# A helical minibinder against ClpS

A threonine near the start of a helix marks this site on ClpS, the bacterial adapter protein of the ATP-dependent Clp protease. It offers hydrogen bonds from both side chain and backbone, amid a surface rich in methionine.

Target sequence: MRKRSPFPNILPPRADAGGPATAPGVIETISEETKTNLAPPWHVIVRNDPINLMTYVTMVFQKVFGYTRQKAERHMMEVHKRGQSIVWTGGREPAEHYVRVLQQYHLLALMEQAEP

Starting 94-residue binder: RRRRRRDEDEEEERWLRWMVRRYRSELRIFERAFGLTRDGKPRPVDEDDDTVRKELNILKKNMSPSELRELYKEVKEWYEELKEELEELERRRR

Structure prediction before any mutation:
Amino acid sequence: MRKRSPFPNILPPRADAGGPATAPGVIETISEETKTNLAPPWHVIVRNDPINLMTYVTMVFQKVFGYTRQKAERHMMEVHKRGQSIVWTGGREPAEHYVRVLQQYHLLALMEQAEP
Amino acid sequence: RRRRRRDEDEEEERWLRWMVRRYRSELRIFERAFGLTRDGKPRPVDEDDDTVRKELNILKKNMSPSELRELYKEVKEWYEELKEELEELERRRR
């Protein structure tokens, strides 16, 4: 019997650098993707919403991104003091997933592409 | 140099005081959601406080009772850690 998370079941895929590239079938002609960043990355942004408790926002950042409490609090404070915070940056598809997850937690989340 | 160190300490203290007050206020919302006293014992929720009731209703819409209990435990730990940090900073400034 599966134990439910305290939040909706929205564990995003782990954003790690360790894709398992163990297959020796990799063809030597594919270096362009390993050069990375043909396009700038995407920022996930959370905007201030006074309806949400600050401890709730902090917990959401820990749960969604795996941040330490201190890092989550810094982002939460940026949201409070500056009106928004860039809470994550990376590829387009993970950013789209994070925005949806954050919106399911009732945060004002959006994404925009970083400037080149 | 003294100005930079003093500015940093004053900003950190203001930040910690604000955080401790905010977390204490939010802990009271959780305690009222569970009908607890400040010592964690059961107590009826004050029905005359419309603001607290509205905040509780919003929180309960976003979280199940078990999720609320987990958040409460974590926020309680966070609050105690922040209080310790504030007390340490206050000791240094005296």

All structures here are models, and every effect on binding is a computed judgment of the interface, with nothing measured.

That threonine is target T55. Binder helix 1 lies along target L53, M54, T55 and M77, helix 2 meets I51, L53 and Y56, and helix 3 runs past T55, M59 and R69. Swaps always refer to the binder, and each candidate is compared with the baseline, the best design so far.

## Helices 1 and 3

E67->R/L82->H ranks far lower than the starting design. Neither helix 3 position had a steady target contact, so the contacts do not explain why the model can no longer place the binder confidently.

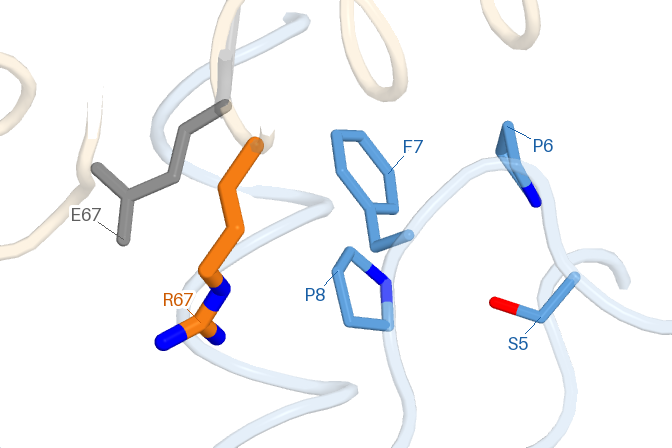
E67->R near target S5, P6, F7 and P8, with the old side chain gray, the new one orange and target residues blue. Each close-up shows one of several predicted models, with close polar atoms joined by dashes; the text counts only contacts that most of the models share.

With W18->S/L71->S/E74->V/W78->Y, predicted binding is greatly reduced, and the pose is uncertain. Binder W18 covered target M54, M77 and H80, L71 met M59, E74 grazed M59, and W78 lay against T55, T58 and R69. Shrinking three hydrophobic side chains probably removes too much packing, though no one swap can be blamed.

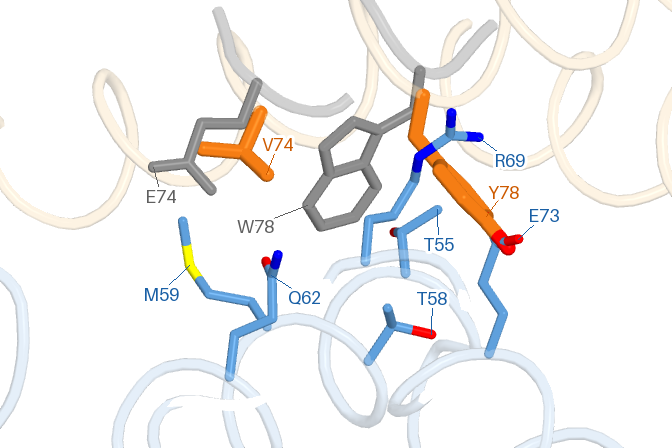
W78->Y and E74->V overlaid on the baseline pose, with target T55, T58, M59, Q62, R69 and E73.

E11->L/E81->S comes out far behind in the prediction, without a reliable pose. Binder E11 had no steady partner, but E81 formed a salt bridge with target R69. Serine cannot supply that charge, which may account for the drop.

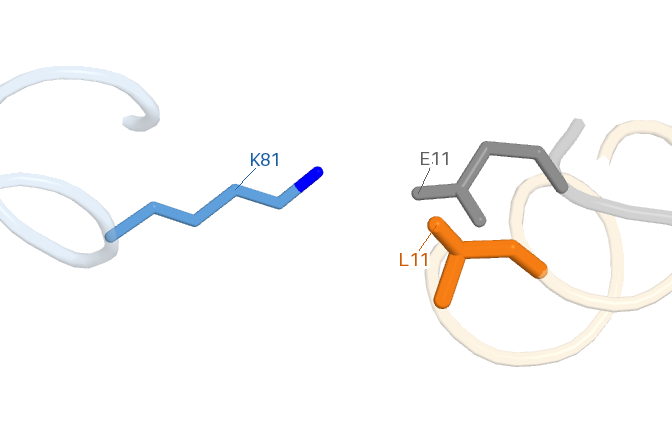
E11->L overlaid on the baseline pose, beside target K81.

## Around target T55 and M59

For E26->F/I29->E, predicted binding is sharply reduced and no dependable pose emerges. Binder E26 hydrogen-bonded to the backbone of target M54 and T55 and to the T55 side chain, while I29 rested on target L53. Phenylalanine cannot make those bonds, and glutamate is a poor partner for leucine, so either swap could hurt.

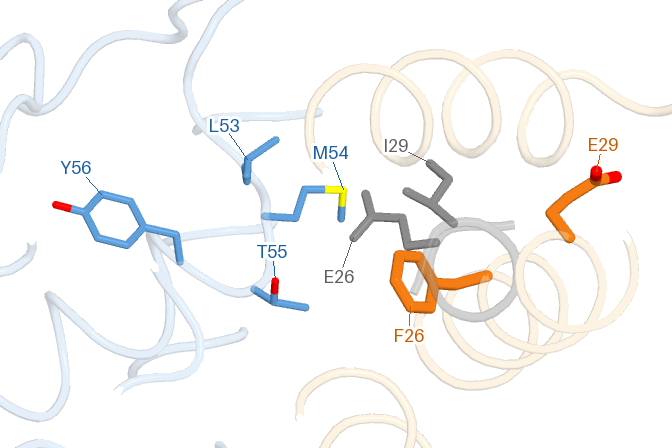
E26->F and I29->E with target L53, M54, T55 and Y56.

E67->D/L71->I ranks lower, and its placement is doubtful. Binder E67 had no steady contact, whereas L71 leaned on target M59. Isoleucine branches closer to the backbone and may fit there less well, but the two swaps are not separated.

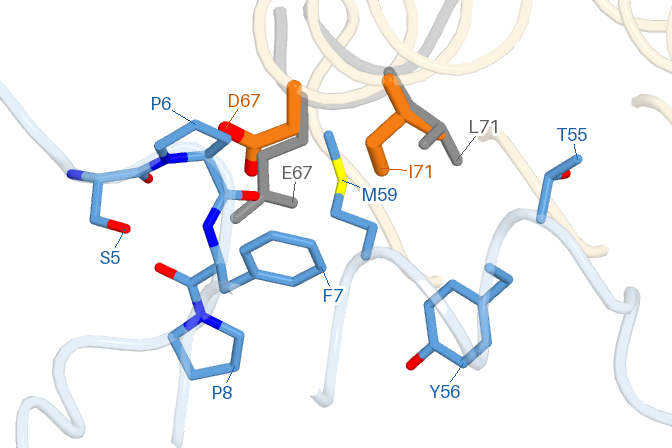
L71->I and E67->D overlaid on the baseline pose, with target T55, Y56, M59 and the S5 to P8 stretch.

L71->N alone also reduces predicted binding and leaves the pose unresolved. A polar amide replaces the leucine that met target M59, suggesting that this position needs a nonpolar surface.

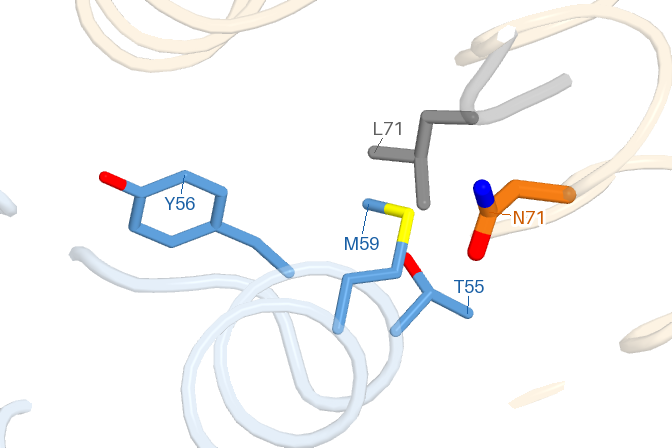
L71->N with target T55, Y56 and M59.

E26->K falls far behind in the prediction, with no trustworthy pose. The backbone NH groups at the start of a helix, here at target M54 and T55, suit an acceptor such as glutamate. Lysine is a positively charged donor, which likely makes it a mismatch.

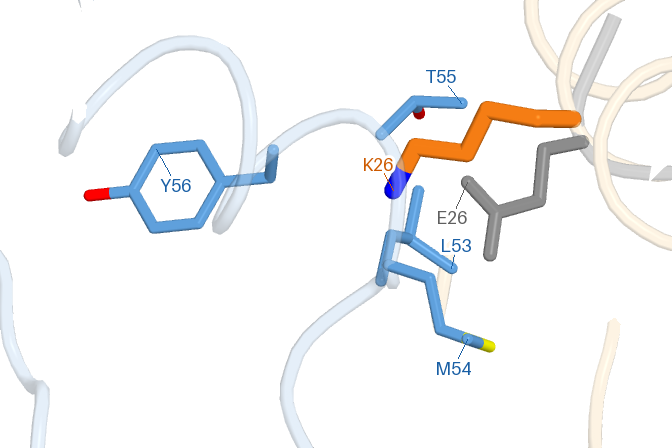
E26->K overlaid on the baseline pose, with target L53, M54, T55 and Y56.

E74->D improves predicted binding and becomes the baseline. The glutamate only brushed target M59, and the aspartate has no steady contact, while binder E85 gains a salt bridge with target R69. The benefit may come from that bridge or from drawing a charge away from the methionine.

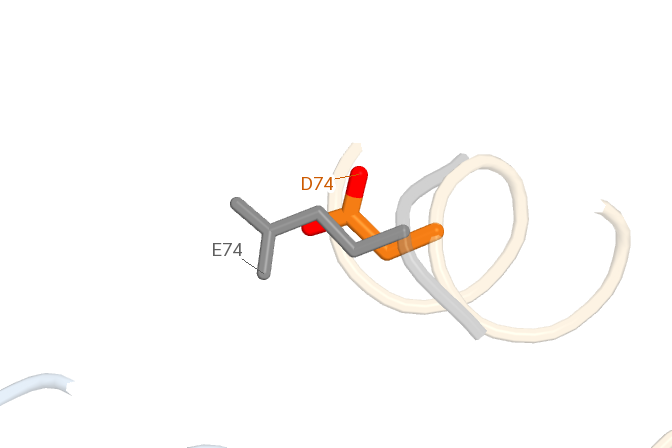
E74->D with the old binder overlaid on the new pose, and no target residue near enough to draw.

W18->F/K54->R/L71->F/D74->L ranks higher still, and all four swaps carry forward. Binder F71 adds target T55 to the Y56 and M59 contacts that leucine had, and L74 now reaches M59. Binder F18 keeps target M54 and M77 but gives up H80, and position 54 has no steady contact before or after.

The pose shifts too. Binder W15 picks up target E73, E55 gains L53 and L59 gains Y56, while N62 leaves Y56 and W78 leaves T55. Fuller hydrophobic cover of target M59 is a plausible cause of the gain, though no swap is isolated.

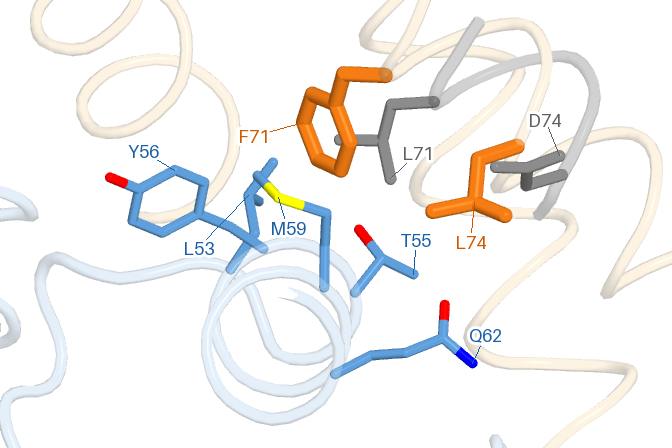
L71->F and D74->L with target L53, T55, Y56, M59 and Q62.

## The L53 loop and neighboring helices

E55->Q/L82->I leaves predicted binding essentially unchanged and is not kept. Binder E55 hydrogen-bonded to the backbone of target N52 and L53; glutamine bonds to that of P50 instead and still touches I51 and L53. Binder I82 loosens the contact with target R69, while N62 gains a hydrogen bond to Y56. These changes may roughly cancel.

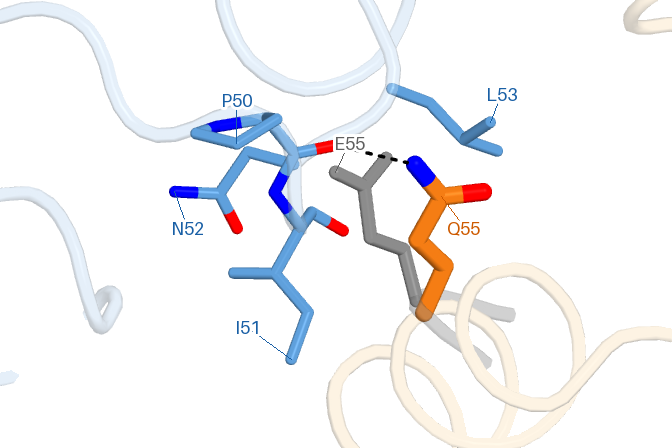
E55->Q with target P50, I51, N52 and L53, the old binder overlaid on the new pose.

F18->Y/E26->Q/E55->D/V75->F ranks far lower, and the model cannot settle on a pose. The swaps add a hydroxyl near target M54 and M77, neutralize the acid at T55, shorten the one at the L53 loop, and put a ring where valine met T55. Lost charge or crowding around that threonine could be responsible.

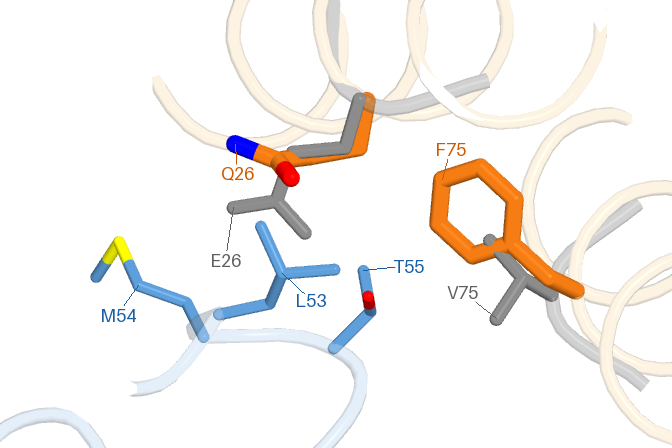
E26->Q and V75->F overlaid on the baseline pose, with target L53, M54 and T55.

Predicted binding is reduced by E26->D/E55->L/E70->A/E85->D. Binder D26 keeps glutamate's hydrogen bonds, and position 70 still has no steady contact. However, binder L55 retains only packing on target L53, and both D85 and L82 lose target R69. Binder F18 gains target H80, but the losses seem to weigh more.

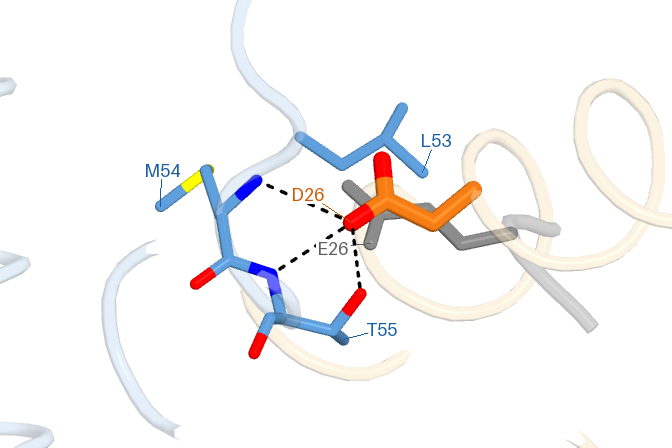
E26->D with target L53, M54 and T55.

On its own, E26->D comes out behind in the prediction. Aspartate keeps its bonds to target T55 but misses the M54 backbone. That bond survived in the previous candidate, so the shared drawback may be a shorter reach that makes good geometry harder to achieve.

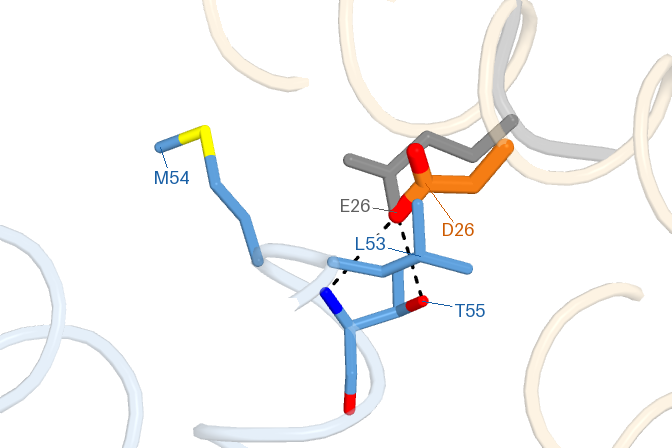
The single swap E26->D beside target L53, M54 and T55.

F18->L/E85->K ranks lower. Binder L18 holds target M77 but loses M54, and K85 trades the R69 salt bridge for a faint touch on Q70. Binder L74 and L82 also slip off target M59 and R69. Both the smaller side chain and a positive charge near arginine may contribute.

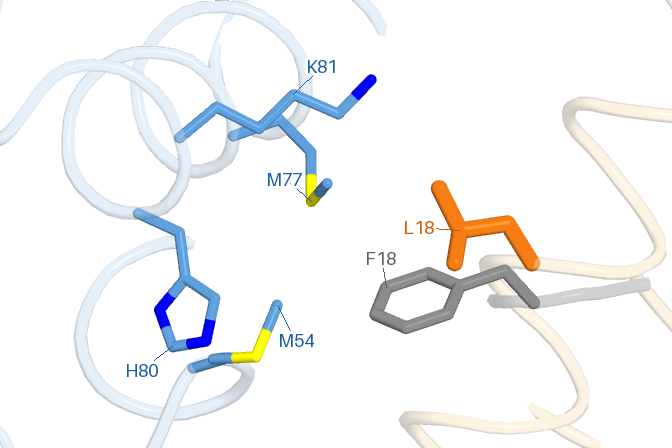
F18->L with target M54, M77, H80 and K81.

## The margins at target M76 and H106

M19->L/N62->I comes out ahead in the prediction and becomes the baseline. Binder L19 meets target E73 and M76 more lightly than methionine did, and I62 packs against target H106 without asparagine's hydrogen bond. A nonpolar neighbor may suit that ring, but the contacts offer no clear reason for the gain.

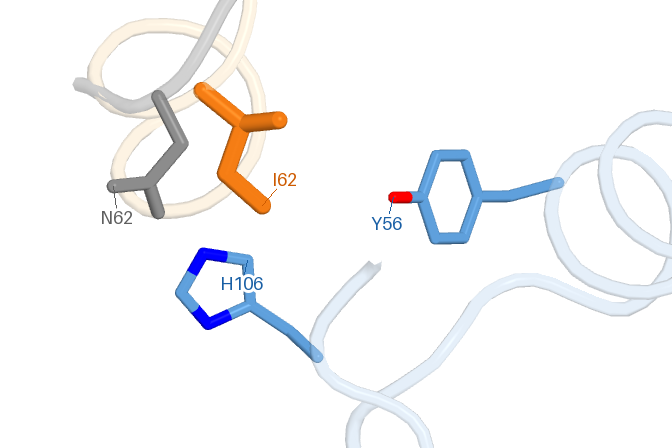
N62->I with target Y56 and H106.

With L19->F/E55->Y/I58->L/L82->I, predicted binding is reduced. Binder F19 packs more fully, on target E73, M76 and M77, while positions 55, 58 and 82 keep target L53, I51 and R69, respectively. The contacts leave the decline unexplained, and they show that added packing need not bring a higher rank.

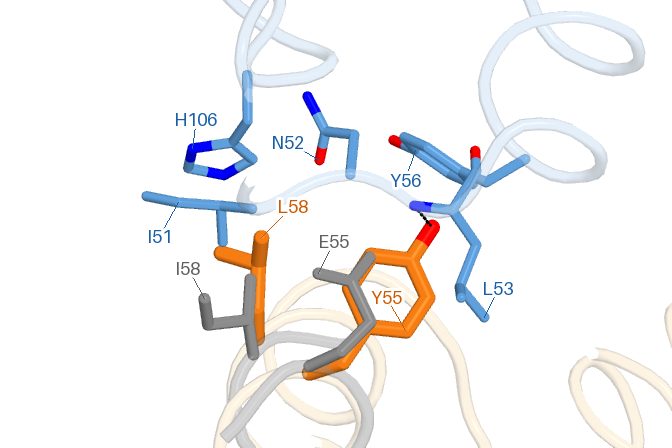
E55->Y and I58->L with target I51, N52, L53, Y56 and H106.

## The whole interface

The overall best design carries W18->F/M19->L/K54->R/N62->I/L71->F/E74->L. It ranks far higher than the start, with a confidently predicted interface.

Final sequence: RRRRRRDEDEEEERWLRFLVRRYRSELRIFERAFGLTRDGKPRPVDEDDDTVRRELNILKKIMSPSELREFYKLVKEWYEELKEELEELERRRR

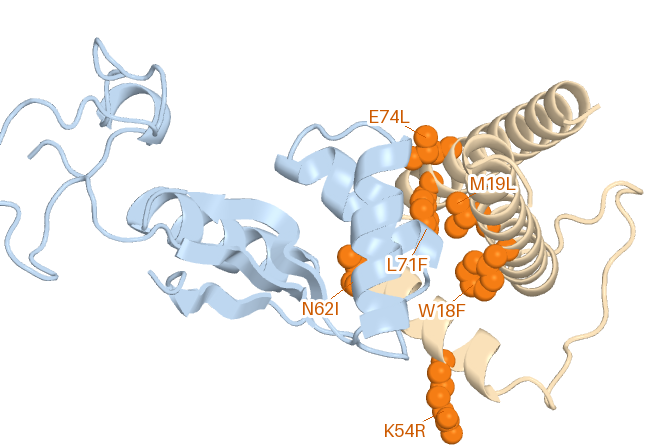
The final complex, with the target pale blue, the binder pale orange and side chains that differ from the start as orange spheres.

The predictions favor a glutamate at binder position 26, accepting hydrogen bonds from target M54 and T55. Around it they favor hydrophobic cover: binder F71, L74, V75 and W78 over target T55, Y56, T58 and M59, an aromatic ring at 18 against M54 and M77, and I58, L59 and I62 along I51, L53 and H106. Target R69 is best met by glutamates at binder 81 and 85. Much of this support comes from combined swaps.

The clearest things to avoid, each predicted to be worse on its own, are lysine or aspartate at binder position 26 and asparagine at 71. Candidates that put a smaller, non-aromatic residue at 18 or remove a salt bridge to target R69 also rank lower.